The target is a universal stress protein from Rhodobacterales.

Target sequence: MYKHILVPIAPDHNPQTGEAMEIAQSLLADGGKITAITVIEPIPGYVATYIPEGMAEQQREDMVAQLKADLGGVKNADAHLVTGHPGTVIVDYSNEHGIDCIVIASHKPELQDFFLGSTAARVVRHARCAVHVIR

Starting binder: MDEIYRILDQIKALLSRLNDSPMGRLLRYVYRAMREDAEAIEAAGSGSPAIRERERRAFPAARALYEQVRRYLANN

Structure prediction before any mutation:
Amino acid sequence: MYKHILVPIAPDHNPQTGEAMEIAQSLLADGGKITAITVIEPIPGYVATYIPEGMAEQQREDMVAQLKADLGGVKNADAHLVTGHPGTVIVDYSNEHGIDCIVIASHKPELQDFFLGSTAARVVRHARCAVHVIR
Amino acid sequence: MDEIYRILDQIKALLSRLNDSPMGRLLRYVYRAMREDAEAIEAAGSGSPAIRERERRAFPAARALYEQVRRYLANN
Repeated sequence: MYKHILVPIAPDHNPQTGEAMEIAQSLLADGGKITAITVIEPIPGYVATYIPEGMAEQQREDMVAQLKADLGGVKNADAHLVTGHPGTVIVDYSNEHGIDCIVIASHKPELQDFFLGSTAARVVRHARCAVHVIR
Repeated sequence: MDEIYRILDQIKALLSRLNDSPMGRLLRYVYRAMREDAEAIEAAGSGSPAIRERERRAFPAARALYEQVRRYLANN
């Protein structure tokens, strides 16, 4: 059982999101903590000029709301929205915050289950803690 | 302008693979805005310095969005 589990949640919230949270809860020690994290890449300056003032903030608020909903009913859980490269952010966060297990989905609904997504592959390769990969 | 529309068509194809999500809605909004901008530039013709500057920026913007959507799909 783990004391602090990190659950990366893709910005598009696929069917594996609920499964990842259920698995994290089943692996969690009494008094343990779950951190849900969504990583988005920076918006390039050329692209940013097409985004009306306030829309990016509204999108972030919507994503945080969705992430909190994914945590509904889970006690001792928190949520973070972070900008950066997904694999790098997840690995760095795990090292900096005492994460002892990462529960991560490996695919999108329209992809075959045997492929490991680039984010999950990087996490498995570089994480210093246990990694539970959901197919 | 043909190059811009070519890239925009490639972006549209990639966007069809996204789930309905806050990020997907933002990326689709930007695509639509870029397409409208390209159409407005074309309708205005080779006119003022302002139109020429919008045209000069439109191609790199479309390329940047294409790469952003492609990376988003690859990372998820």

All structures and binding effects described here were predicted by computer, and none was measured.

## Mutant 1: A61I

Ala61, in the binder's third helix, sat against the target's Tyr46 and Tyr50. Swapping it for isoleucine gave a large predicted loss. Ile61 added target Val47, but binder residues Val30, Pro60 and Ala64 all lost contacts, suggesting that the extra bulk pushed the surfaces apart.

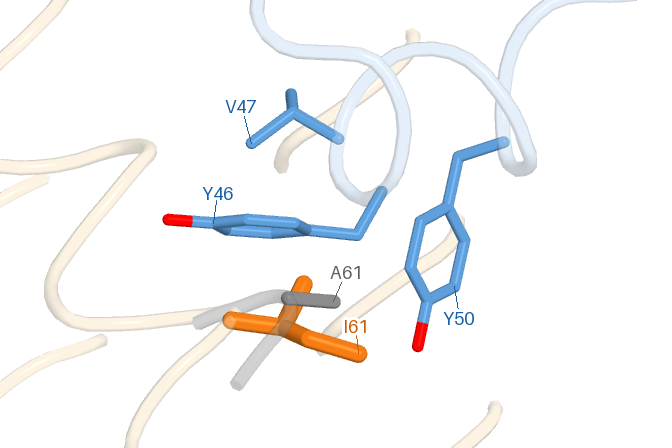
A61I beside target Tyr46, Val47 and Tyr50, with the old side chain gray, the new one orange and target residues blue. These views use one predicted model apiece and draw its polar contacts as dashes; some don't hold up in repeat predictions, and the text doesn't count them.

## Mutant 2: P60G

The binder's neighboring Pro60 rested on target Tyr46. Glycine was predicted to be harmless, and the baseline stayed. Gly60 only grazed the tyrosine, so the proline's contact probably contributed little.

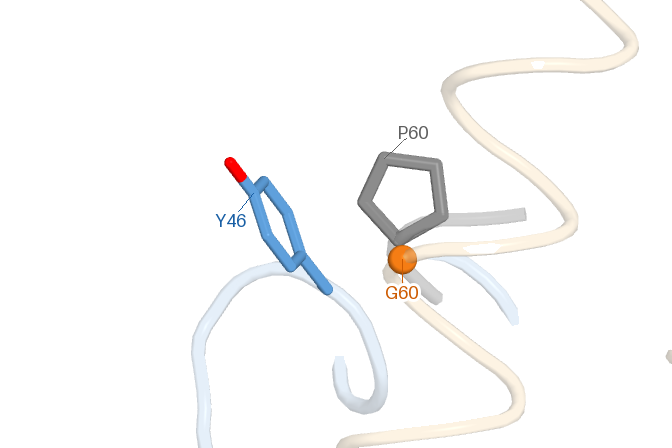
P60G beside target Tyr46.

## Mutant 3: D37E/L73N/A74F

Asp37, in the binder's second helix, hydrogen-bonded to target Tyr50. In the third helix, Leu73 brushed target Lys108 and Ala74's backbone bonded to target Ser118. The predicted effect was neutral, and the edits were not kept. Glu37 hardly reached Tyr50, Asn73 stayed marginal and Phe74 leaned on Ser118. Both hydrogen bonds may be dispensable, unless the new packing compensated.

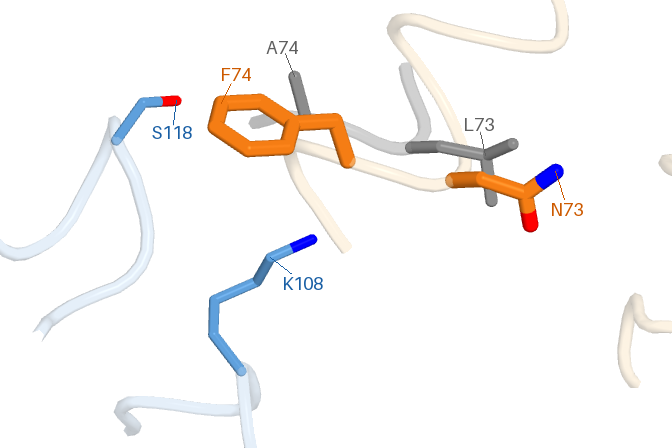
A74F and L73N with target Lys108 and Ser118.

## Mutant 4: P22R/M23T/D37K

Early in the binder's second helix, Pro22 touched target Asp62 and Met63, and Met23 touched target Pro11 and Ile40. Asp37 held its bond to target Tyr50. The combination was predicted to be harmful. Arg22 and Thr23 both hydrogen-bonded to target Asp12, but the Met63, Pro11 and Ile40 contacts went, and Lys37 touched Tyr50 without bonding. The new polar contacts may not have repaid the lost hydrophobic ones.

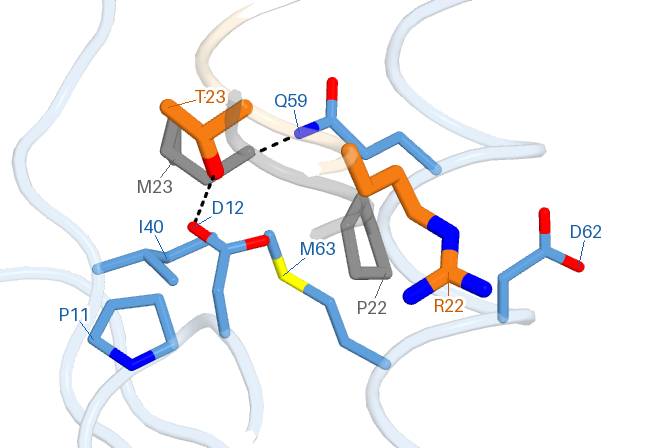
P22R and M23T among target Pro11, Asp12, Ile40, Gln59, Asp62 and Met63.

## Mutant 5: A61Q/A64V

These binder alanines lay one turn apart, Ala61 against target Tyr46 and Tyr50, and Ala64 against target Pro44. Enlarging both brought a large predicted loss. The binder could not be placed reliably, leaving no contacts to read. Crowding at 61 would fit the first mutant, though Val64 may share the blame.

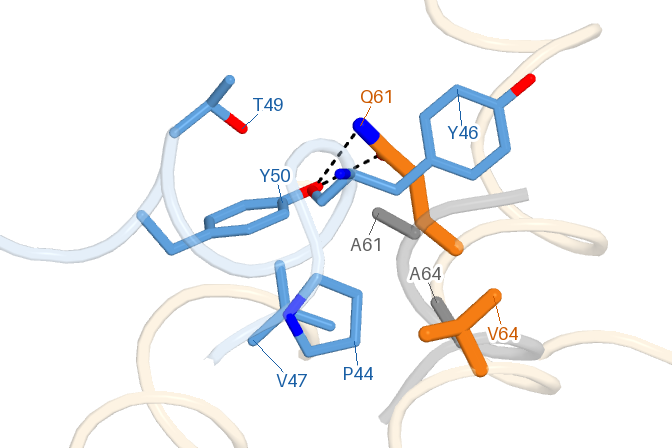
A61Q and A64V near target Pro44, Tyr46, Val47, Thr49 and Tyr50.

## Mutant 6: M34F/D37W/Q68F

The binder's Met34 touched target Val47 and Tyr50, Asp37 bonded to Tyr50, and Gln68, in the third helix, skimmed target Pro42, Ile43, Pro44 and Val47. With all three made aromatic, the predicted effect was strongly negative. Phe68 settled against target Glu41, Ile43 and Pro44, while Phe34 and Trp37 both met Tyr50, which lost touch with binder Ala61. Two big rings may have crowded that tyrosine.

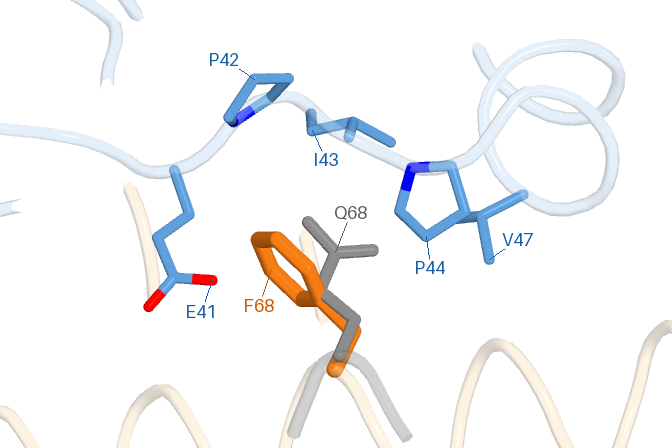
Q68F along target Glu41, Pro42, Ile43, Pro44 and Val47.

## Mutant 7: A61W/N75H

Binder Ala61 lay against target Tyr46 and Tyr50. Near the binder's end, Asn75 hydrogen-bonded to target Glu41, Ser118 and, through backbone, Thr119, and touched Pro86. This pair was predicted to be very harmful. No trustworthy complex emerged. Tryptophan probably overfilled position 61, and histidine may have upset the polar network.

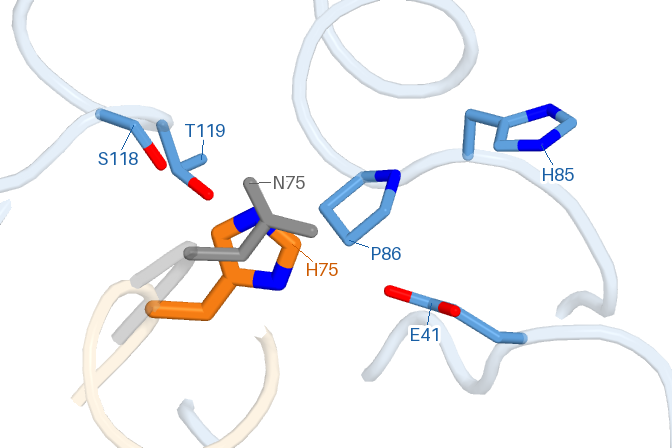
N75H among target Glu41, His85, Pro86, Ser118 and Thr119.

## Mutant 8: A33F

Ala33, in the binder's second helix, lay against target Tyr50. Phenylalanine alone caused a large predicted loss. The binder's position became uncertain, plausibly because the tyrosine sat too close to admit another ring.

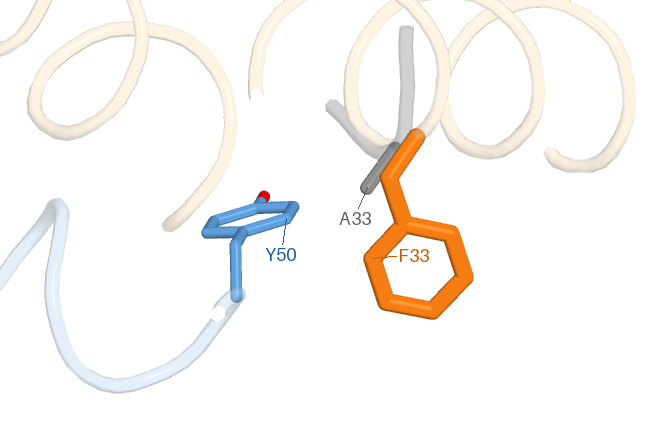
A33F beside target Tyr50.

## Mutant 9: A58I

Ala58, in the binder's third helix, made only glancing contact with target Tyr50. Isoleucine produced no real predicted gain or loss and was not kept. Ile58 stayed peripheral, which may explain the tolerance, although binder Met34 slipped off target Val47 and Ala61 off Tyr50.

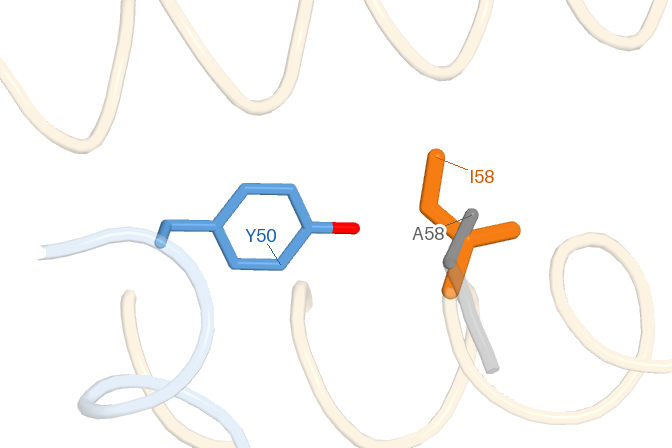
A58I near target Tyr50.

## Mutant 10: V30A/L65F/R71I

From different helices, the binder's Val30 and Leu65 both touched target Val47, with Val30 also reaching Ile51. Binder Arg71 formed a salt bridge with target Glu41. The predicted effect was sharply negative. The model found no dependable arrangement, so disturbed hydrophobic packing and the missing charge both remain suspects.

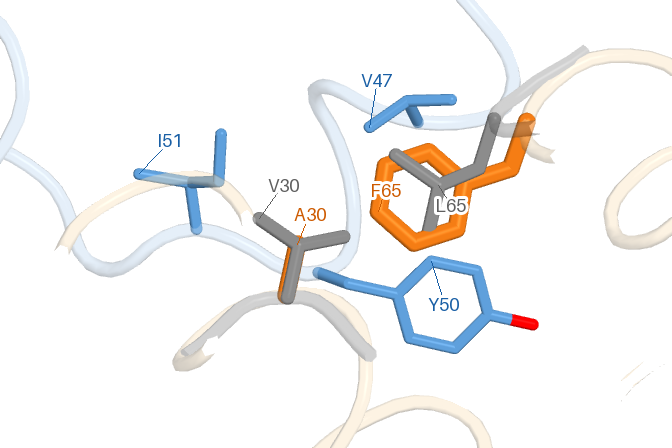
V30A and L65F around target Val47, Tyr50 and Ile51.

## Mutant 11: Y72F

Tyr72, in the binder's third helix, touched target Pro11 and hydrogen-bonded to the backbone of Asp12. Removing its hydroxyl gave a predicted gain, and this mutant became the baseline. Phe72 lay against both residues, while binder Asn19 and Ser21 formed new hydrogen bonds to Asp12. Losing the hydroxyl may have freed this target loop for better partners.

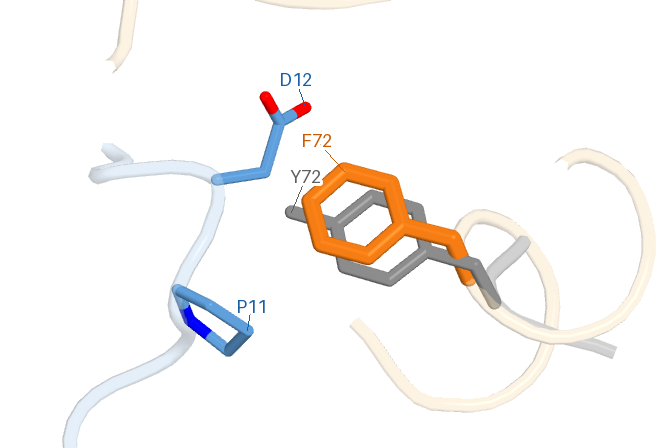
Y72F with target Pro11 and Asp12.

## Mutant 12: R56H/F59H/A64Q

In the binder's third helix, Arg56 and Phe59 had no lasting target contacts, while Ala64 touched target Pro44. The trio was predicted to be helpful and joined Y72F in the baseline. Gln64 kept Pro44, reached target Tyr46 and hydrogen-bonded to its backbone. Binder Arg57 also met Tyr46, though Val30 left target Val47. Neither histidine engaged the target, making glutamine the likeliest contributor, but it was never tested alone.

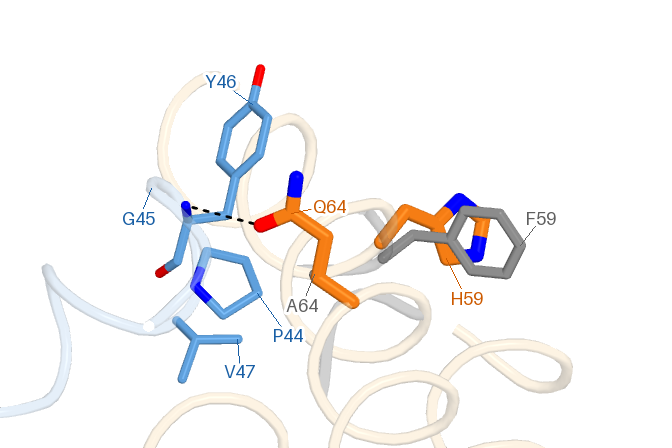
A64Q and F59H with target Pro44, Gly45, Tyr46 and Val47.

## Mutant 13: A33V/M34Q/R57Q

Binder Ala33 touched target Tyr50, Met34 touched Val47 and Tyr50, and Arg57 touched Tyr46. A large predicted loss followed these edits. Each new residue kept its tyrosine, but Gln34 missed Val47, and the binder's far end lost contacts with target Ser118 and Pro86. Extra bulk at 33 would echo A33F, and glutamine may be too polar for 34.

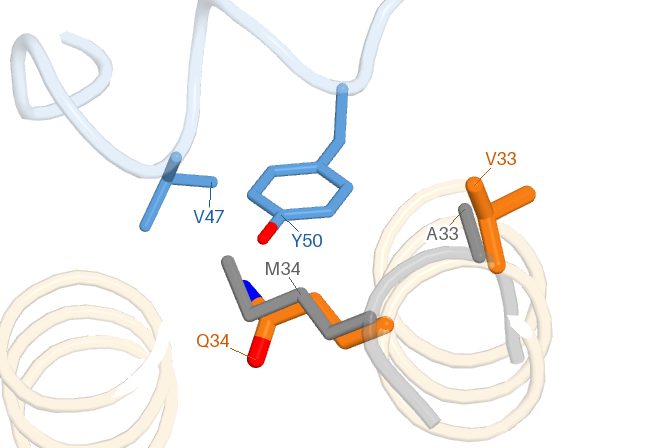
M34Q and A33V beside target Val47 and Tyr50.

## Mutant 14: L26A

Leu26, in the binder's second helix, spanned target Ile51, Met55 and Gln59. Trimming it to alanine had a negative predicted effect. Ala26 reached only Gln59, and the bonds from binder Asn19 and Ser21 to target Asp12 disappeared. The leucine probably fills a hydrophobic hollow and steadies the neighboring loop.

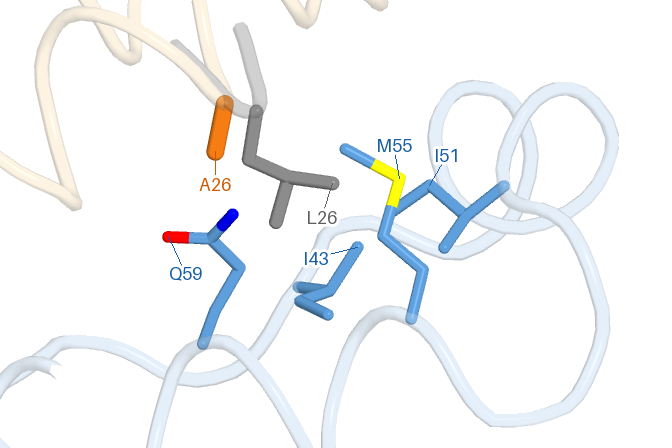
L26A among target Ile43, Ile51, Met55 and Gln59.

## Mutant 15: M34I/Q68Y

In the baseline, binder Met34 touched target Val47 and Tyr50, and Gln68 touched target Pro44. The pair yielded a predicted gain and was carried forward. Tyr68 lay along target Glu41, Ile43 and Pro44 and hydrogen-bonded to Glu41's backbone. Ile34 touched only Tyr50, but binder Val30 regained Val47 and Arg57 reached Tyr50.

Tyrosine offers both a broad ring and a hydroxyl, which may suit this stretch of the target. Phe68 had covered the same residues without that bond, but its companion edits differed, so the hydroxyl's worth is uncertain.

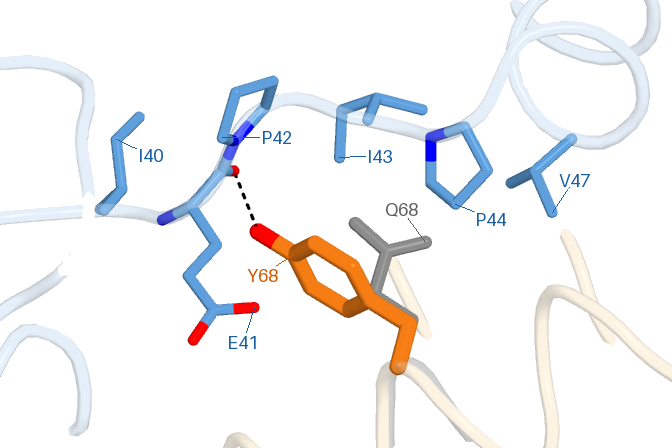
Q68Y along target Ile40, Glu41, Pro42, Ile43, Pro44 and Val47.

## Mutant 16: Y68V/N76E

Binder Tyr68 covered target Glu41, Ile43 and Pro44, and the terminal Asn76 touched target Ala10 and Pro11. Replacing both was predicted to be harmful. Val68 retained only Pro44. Glu76 moved to bond with target Ser118 and Thr119, while binder Ala74 and Asn75 each lost a contact. Either the missing ring or the rearranged tail could be responsible.

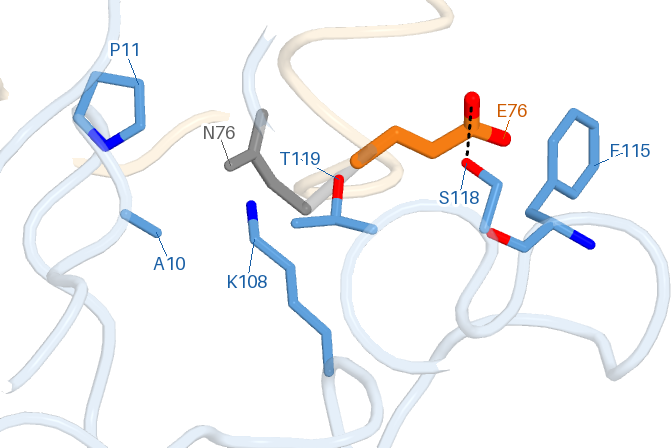
N76E among target Ala10, Pro11, Lys108, Phe115, Ser118 and Thr119.

## Mutant 17: P22L

Binder Pro22 rested on target Asp62 and Met63. Leucine was predicted to be harmless, and the baseline was unchanged. Leu22 kept both contacts, added target Gln66 and made a backbone hydrogen bond with target Gln59. The contacts do not explain why this brought no benefit.

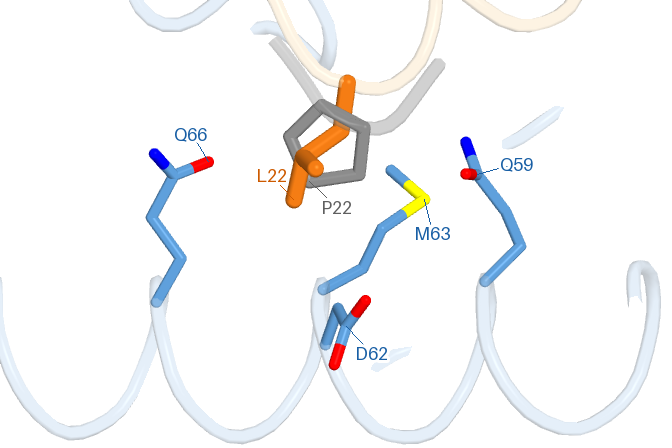
P22L with target Gln59, Asp62, Met63 and Gln66.

## What this target wants

The best design was mutant 15, carrying M34I/R56H/F59H/A64Q/Q68Y/Y72F. It showed a large predicted gain over the start, with a confidently modelled interface.

Final binder: MDEIYRILDQIKALLSRLNDSPMGRLLRYVYRAIREDAEAIEAAGSGSPAIREREHRAHPAARQLYEYVRRFLANN

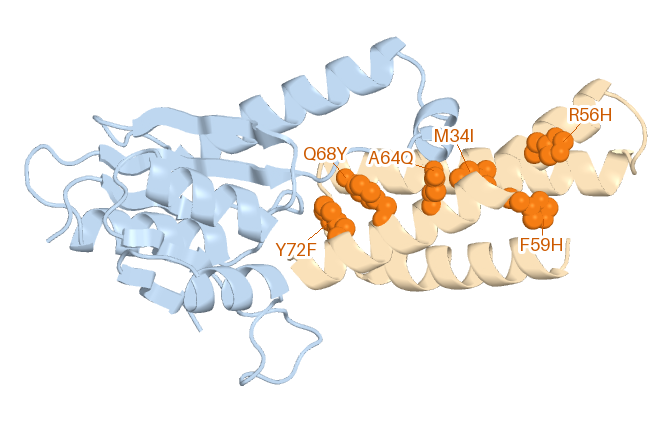
The final complex, with the target pale blue, the binder pale orange and side chains that differ from the start as orange spheres.

The predictions favor a close hydrophobic fit around the target's Tyr46, Val47, Tyr50, Ile51 and Met55. On the binder, that means small alanines at 33 and 61 and a full-sized leucine at 26, supported by Val30, Ile34 and Leu65, whose separate contributions were not tested.

Along the target's Glu41 to Tyr46, they favor binder side chains that both pack and hydrogen-bond to backbone, namely Gln64 and Tyr68, although each arrived with other edits. At binder position 72, phenylalanine is preferred to tyrosine against target Pro11 and Asp12. The binder's Arg71 salt bridge and Asn75 hydrogen bonds seem worth retaining, though they were only changed in combinations.

Binder positions 22, 58, 60, 73 and 74 tolerated some change. The main things to avoid, by these predictions, are added bulk at 33 or 61, shrinking Leu26, and probably crowding target Tyr50 with large rings or trading hydrophobic contacts for polar ones at binder positions 22 and 23.